# Side chains at the interface of a minibinder and ribosomal protein S6

The surface in question lay on 30S ribosomal protein S6 from Mucoromycota, where a helix ran alongside the strands of a sheet. Its partner was a 67-residue helical minibinder.

Target sequence: MVFYELFCISRTRLVEANLKDLVKQTSLIVMNKGGVVRNLKPMGEKQLPYRIRKHQEYHVQGYQWLMQFDANPTVVNEINKKLKIDPRVLRHAVIRLGSKLEDVVVSAEKTGTRV

Starting binder sequence: SYEEDFRMFLLAAFKAVVEFLEKKFGRKPSKKEVRAYVRKMEQGEGKRKYAKEFEEILEAYFKINGQ

Modelled complex:
Amino acid sequence: MVFYELFCISRTRLVEANLKDLVKQTSLIVMNKGGVVRNLKPMGEKQLPYRIRKHQEYHVQGYQWLMQFDANPTVVNEINKKLKIDPRVLRHAVIRLGSKLEDVVVSAEKTGTRV
Amino acid sequence: SYEEDFRMFLLAAFKAVVEFLEKKFGRKPSKKEVRAYVRKMEQGEGKRKYAKEFEEILEAYFKINGQ
Repeated sequence: MVFYELFCISRTRLVEANLKDLVKQTSLIVMNKGGVVRNLKPMGEKQLPYRIRKHQEYHVQGYQWLMQFDANPTVVNEINKKLKIDPRVLRHAVIRLGSKLEDVVVSAEKTGTRV
Repeated sequence: SYEEDFRMFLLAAFKAVVEFLEKKFGRKPSKKEVRAYVRKMEQGEGKRKYAKEFEEILEAYFKINGQ
């Protein structure tokens, strides 16, 4: 198990049920492969630092959210494949935070330095 | 609001757990089984902060869909 963080920017004006479905399906990718979702964190609708062109549209705002999870590294590939083609997703990035739960706990106890 | 968005995300995670357990068991999971799994998701810093919210969602879900 490796500890990861998904940062995701969804398009604005999604119906609540549609956004909920995106979050659910992303979580299921993790769980179905034996992973664990630790945290889901809404960050809200925000103006983007630059406009994004996706699916032949320009976007200046996006709905930002995070998912922190433990998973086999192959799960990241599946998440990337799903989110790359999803019309609800403008951008996403998966960051490796640690190689084990113990490594992440030790890092979180440092004086504000996080990875 | 943040609180409303957070509750939506908790509900999404809860529904993911129910769907996962249903596939794993080949039957609908019990309230106890869902609760046990949700407690695993709450490991780490957020466990106590969000435990009450998950219990509220759990009780509401099984009140509607259970007997």

All structures and binding outcomes here were computational estimates, and none was measured. Each mutant carried one edit and was compared with the incumbent, the best design up to that point.

## The start of the binder's first helix

The first mutant carried F6M, in helix 1. The starting design had no reliable placement on the target, so no contacts could be assigned to its F6. Introduced into this binder, F6M was a large improvement for predicted binding, and the mutant became the incumbent. Binder M6 rested against P42, on a target strand. A slim, flexible methionine probably fitted where a rigid ring had been awkward.

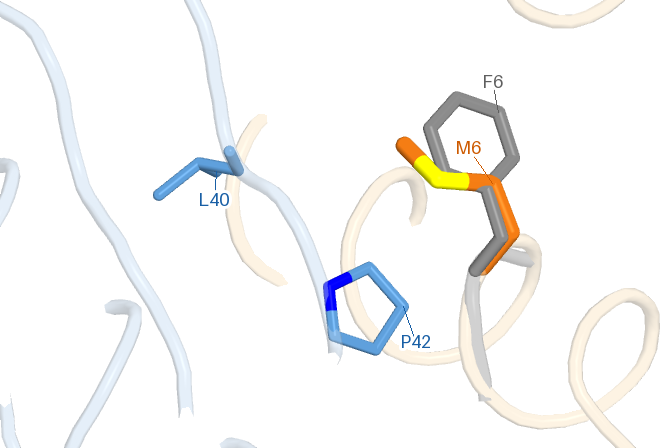
F6M beside target L40 and P42, with the old side chain in gray, the new one in orange and target residues in blue. Here and below, any dashes link polar atoms that lie close in one sampled model; the discussion ignores those that don't recur across predictions.

M6W put the largest aromatic side chain in place of the methionine that touched target P42. With M6W, the binder was predicted to grip the target worse, and methionine stayed. W6 still reached target P42, but binder Y2 lost its contact with that proline. As with phenylalanine, a bulky ring seemed a poor match for this spot.

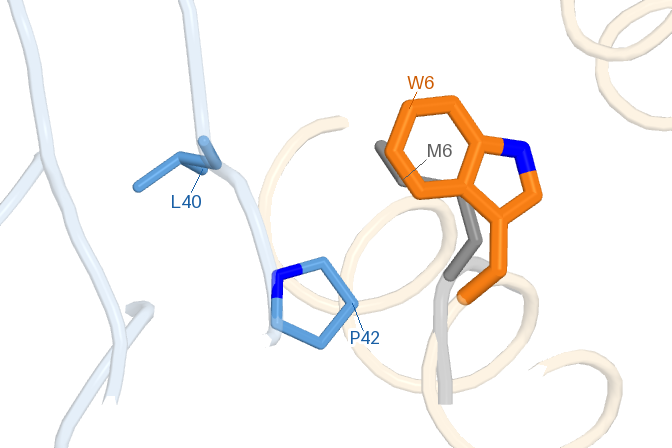
M6W beside target L40 and P42.

E4R reversed the charge of a helix 1 residue that had made no persistent contact with the target. Binding was expected to increase relative to the incumbent, and the edit was carried forward. Binder R4 formed a salt bridge with target E16, suggesting that a long, positive side chain suited this acidic spot on the target helix.

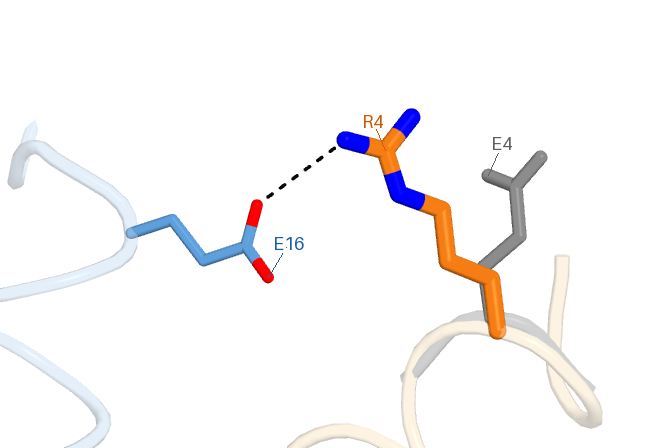
E4R beside target E16.

## The face against the target's helix and sheet

A16Q lengthened a helix 1 alanine that nestled against target K24, L28 and M31. Put simply, the edit made the binder stick far less tightly in the prediction, and it was dropped. The mutant could not be placed with confidence. The two helices probably approached too closely here to accommodate a longer, polar side chain.

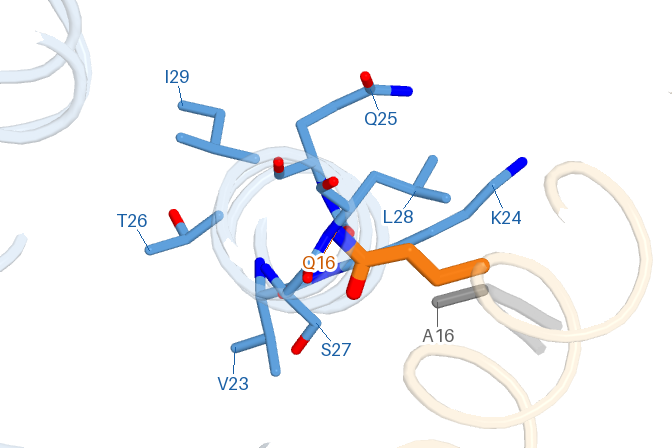
A16Q laid onto the earlier design's pose, with target residues V23 through I29.

F9Y added a hydroxyl to a helix 1 ring that sat among target L19, V23, L40, P42, Y63 and W65, in a hydrophobic groove between helix and sheet. The edit was a large setback for predicted binding, and F9 was retained. No dependable binding arrangement emerged. The hydroxyl may have crowded the groove or been buried without a hydrogen-bond partner, which is costly because a polar group must shed water to enter such a site.

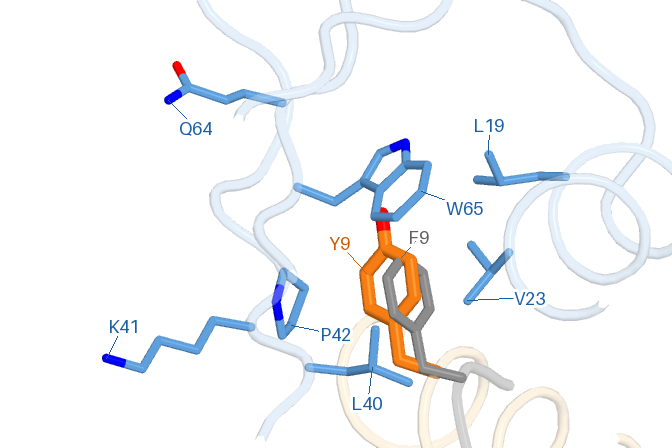
F9Y among target L19, V23, L40, K41, P42, Q64 and W65.

A12G removed the methyl group with which this helix 1 position met target K20, V23 and K24. With A12G, the modelled binder gripped the target worse, so alanine stayed. Glycine only grazed those residues, although binder L11 now touched target K20 and binder K15 touched target K24. The loss of a snug methyl, together with glycine's tendency to loosen helices, likely outweighed those additions.

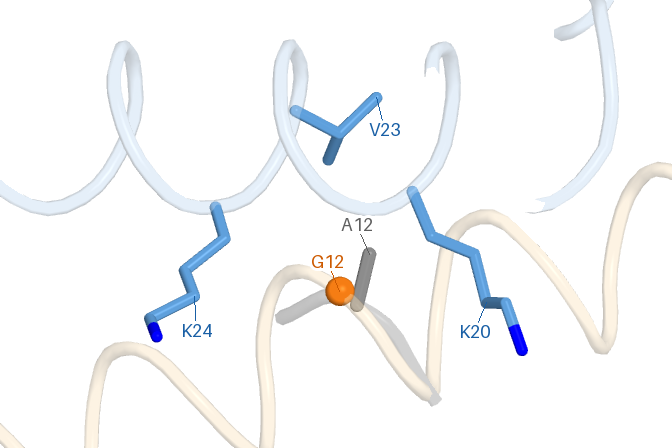
A12G beside target K20, V23 and K24.

F20V shrank a ring farther along helix 1 that lay against target M31 and N32. Binding was expected to fall sharply relative to the incumbent, which was kept. Valine held on to target M31 but no longer reached N32. Elsewhere, binder A16 lost target K24, while binder F9 picked up target K41 and binder K15 picked up K24. Valine was probably too short to cover this end of the target helix, and its beta-branched shape is also less suited to a helix.

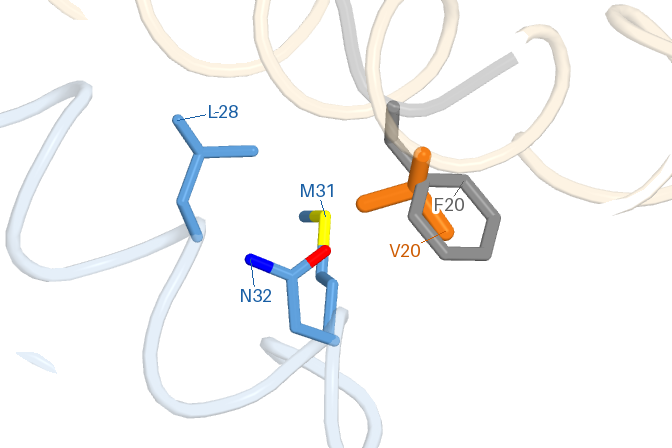
F20V beside target L28, M31 and N32.

F9L placed an aliphatic side chain in the groove where the binder's phenylalanine had reached from target L19 to W65. In the prediction, the binder stuck about as before, and the incumbent stood. Leucine kept target V23, L40 and P42 and added K41, but gave up L19, Y63 and W65; binder K15 also met target K24. Set beside F9Y, this suggested that a nonpolar side chain mattered more here than an aromatic one.

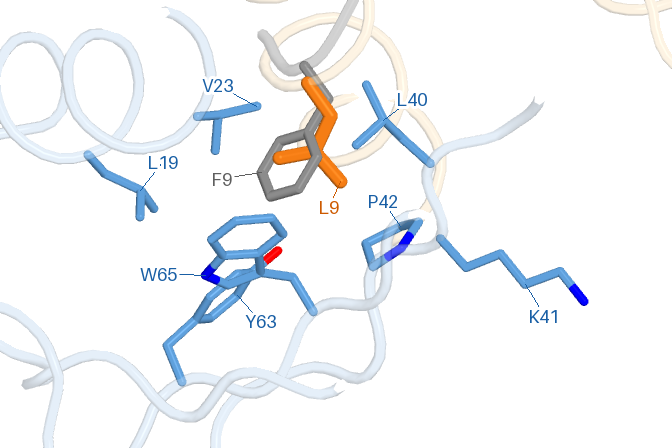
F9L among target L19, V23, L40, K41, P42, Y63 and W65.

A16P put proline at the binder alanine facing target K24, L28 and M31. It was a severe setback for computed binding and was not kept. The binder no longer had a trustworthy position on the target. Proline lacks the backbone NH needed for helical hydrogen bonding, so it probably distorted helix 1. Both proline and glutamine pointed to a need for a regular helix lying close to the target here.

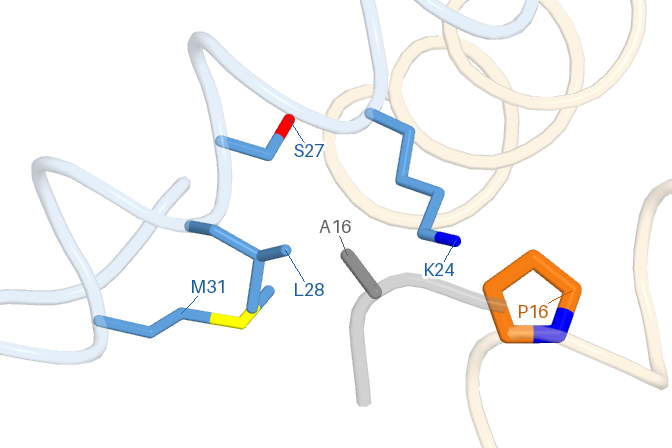
A16P laid onto the earlier design's pose, with target K24, S27, L28 and M31.

## The flanks of the helical contact

E42D shortened an acidic side chain in helix 2 that had no lasting contact with the target. With E42D, the binder was predicted to grip about the same, and E42 remained. Aspartate made no lasting contact either, so an edit that preserved the charge presumably changed little at the interface.

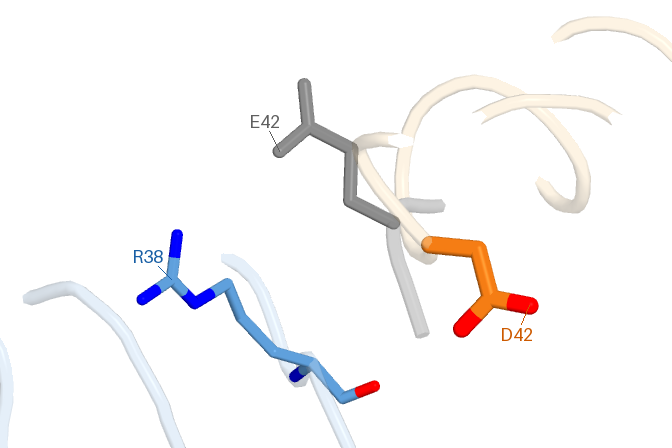
E42D shown with target R38.

K15L replaced a helix 1 lysine whose positive charge sat close to that of target K20. Binding was expected to increase greatly, and this mutant became the incumbent, with F6M and E4R still aboard. L15 lay against target K24 and binder L11 gained target K20, while binder A16 lost its contact with K24. The edit probably relieved repulsion and also gave the hydrocarbon stem of target K24 a nonpolar partner. Lysine is charged only at its tip, and the rest of it can serve as a packing surface.

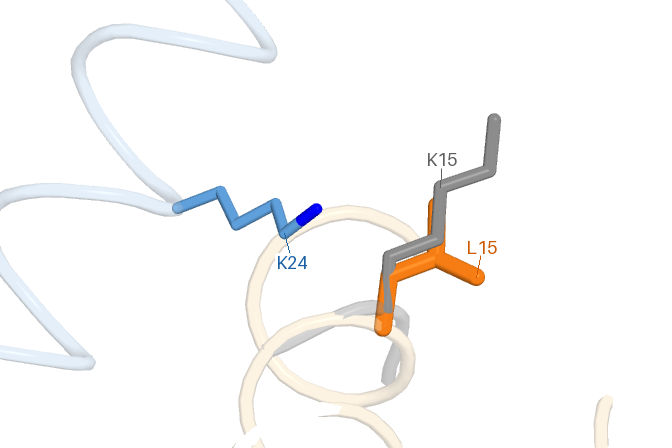
K15L beside target K24.

F20W enlarged the binder ring that covered target M31 and N32. It made the modelled binder stick less tightly, and F20 stayed. Tryptophan kept both contacts and added a hydrogen bond to the backbone of target M31. However, in helix 2, binder Y37 lost target M31 and binder M41 lost target V36. The larger ring may have displaced its neighbours, leaving phenylalanine as a workable size between valine and tryptophan.

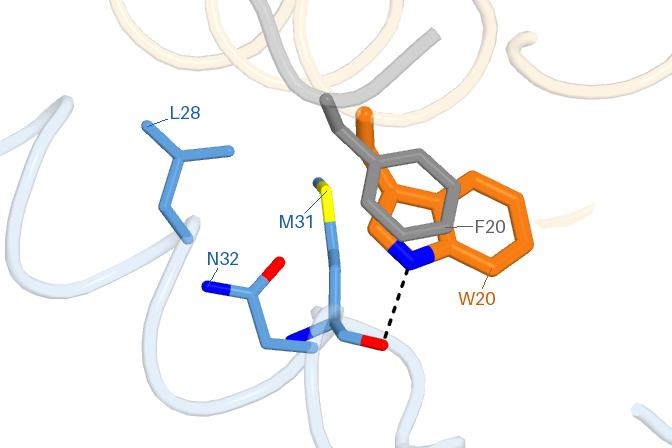
F20W beside target L28, M31 and N32.

M6L exchanged the binder methionine, which by then touched target L40 as well as P42, for a branched residue of similar size. This was a neutral change for predicted binding and was not carried forward. Leucine touched only P42, and a hydrogen bond appeared between binder Y50 and target N39. The position appeared to accept medium-sized, nonaromatic side chains more readily than either ring.

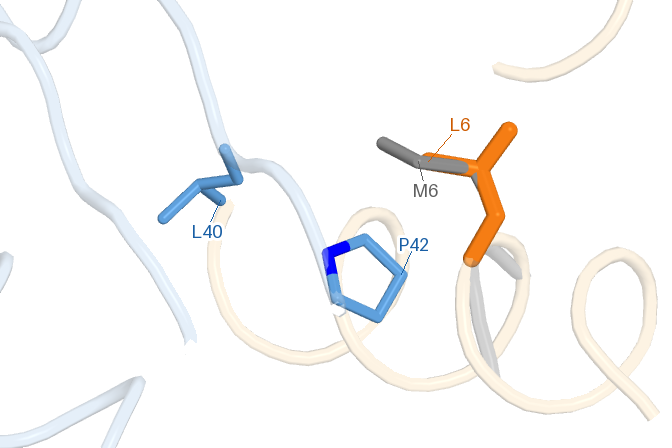
M6L beside target L40 and P42.

E19Y replaced a helix 1 glutamate that leaned on target K24 and L28 and formed a salt bridge with K24. With E19Y, the binder was computed to grip far worse, and the edit was discarded. Its placement became too uncertain to assign contacts. Either the lost salt bridge or the added bulk could have been responsible, and this mutant alone could not separate them.

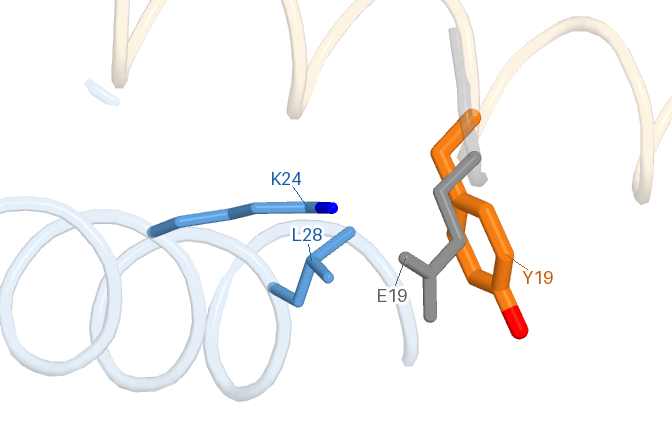
E19Y beside target K24 and L28.

## The target's strands and the neighbouring helix

K47L altered a binder loop lysine that had no stable contact with the target. Binding was expected to increase, and the edit joined the incumbent. L47 settled against target strand residues V37, R38 and N39. Binder Y37 gained a hydrogen bond to the backbone of target G35, binder M41 shifted from target V36 to V37, and binder A16 regained target K24. Leucine probably gave the loop a nonpolar foothold on the strand and helped to seat helix 2.

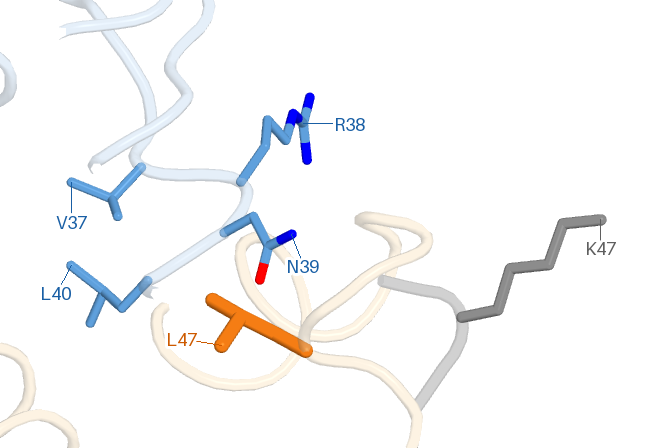
K47L with the old binder laid onto the new pose, beside target V37, R38, N39 and L40.

F9V put a small, branched side chain in place of the binder ring that contacted target L19, V23, L40, P42, Y63 and W65. The binder was predicted to stick much as before, and F9 remained. Valine touched only target V23, L40 and P42, and binder M6 lost target L40. The shrinking contacts did not explain the level outcome, though it agreed with F9L in suggesting that the groove tolerated smaller nonpolar residues.

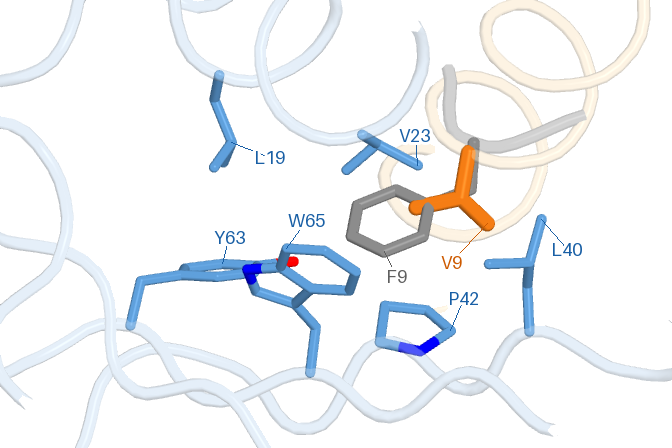
F9V among target L19, V23, L40, P42, Y63 and W65.

E19S substituted a small, uncharged residue for the binder glutamate that touched target L28 and paired with target K24. The edit was neutral for predicted binding, and the incumbent was unchanged. Serine retained only the contact with L28. The salt bridge therefore seemed dispensable, at least in this incumbent, which made bulk the likelier problem with tyrosine.

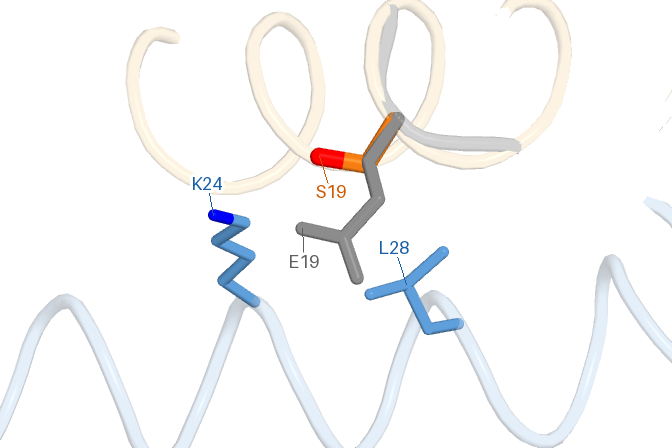
E19S beside target K24 and L28.

## The interface as a whole

The best design overall was F6M/E4R/K15L/K47L. It was predicted to bind far better than the start, and its modelled interface was confident.

Final binder sequence: SYERDMRMFLLAAFLAVVEFLEKKFGRKPSKKEVRAYVRKMEQGEGLRKYAKEFEEILEAYFKINGQ

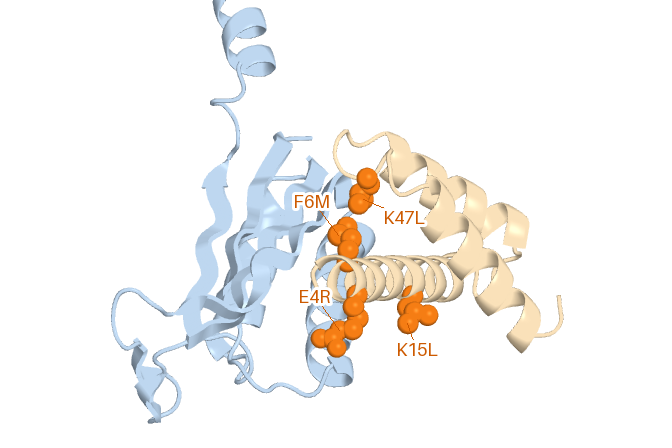
The whole final complex, with the target in pale blue, the binder in pale orange and side chains that differ from the start as orange spheres.

The predictions favored a binder helix lying closely along the target helix, with alanine at binder positions 12 and 16 and phenylalanine at 20, over target M31 and N32. Toward the sheet, they favored methionine or leucine at binder position 6 and a purely nonpolar residue at 9, where phenylalanine, leucine and valine fared alike.

Around that core, they favored leucine at binder position 15, beside the target's lysines, and at 47, against its strand. Arginine was preferred to glutamate at binder position 4, although its salt bridge with target E16 was not among the final design's contacts. Binder position 19 accepted glutamate or serine, and 42 accepted either acidic residue.

The choices to avoid in the binder, by these predictions, were aromatic rings at 6, tyrosine at 9 or 19, glycine at 12, lysine at 15, glutamine or proline at 16, and valine or tryptophan at 20. Overall, the modelled target preferred nonpolar side chains sized to each site, on an undistorted helix that kept like charge away from its lysines.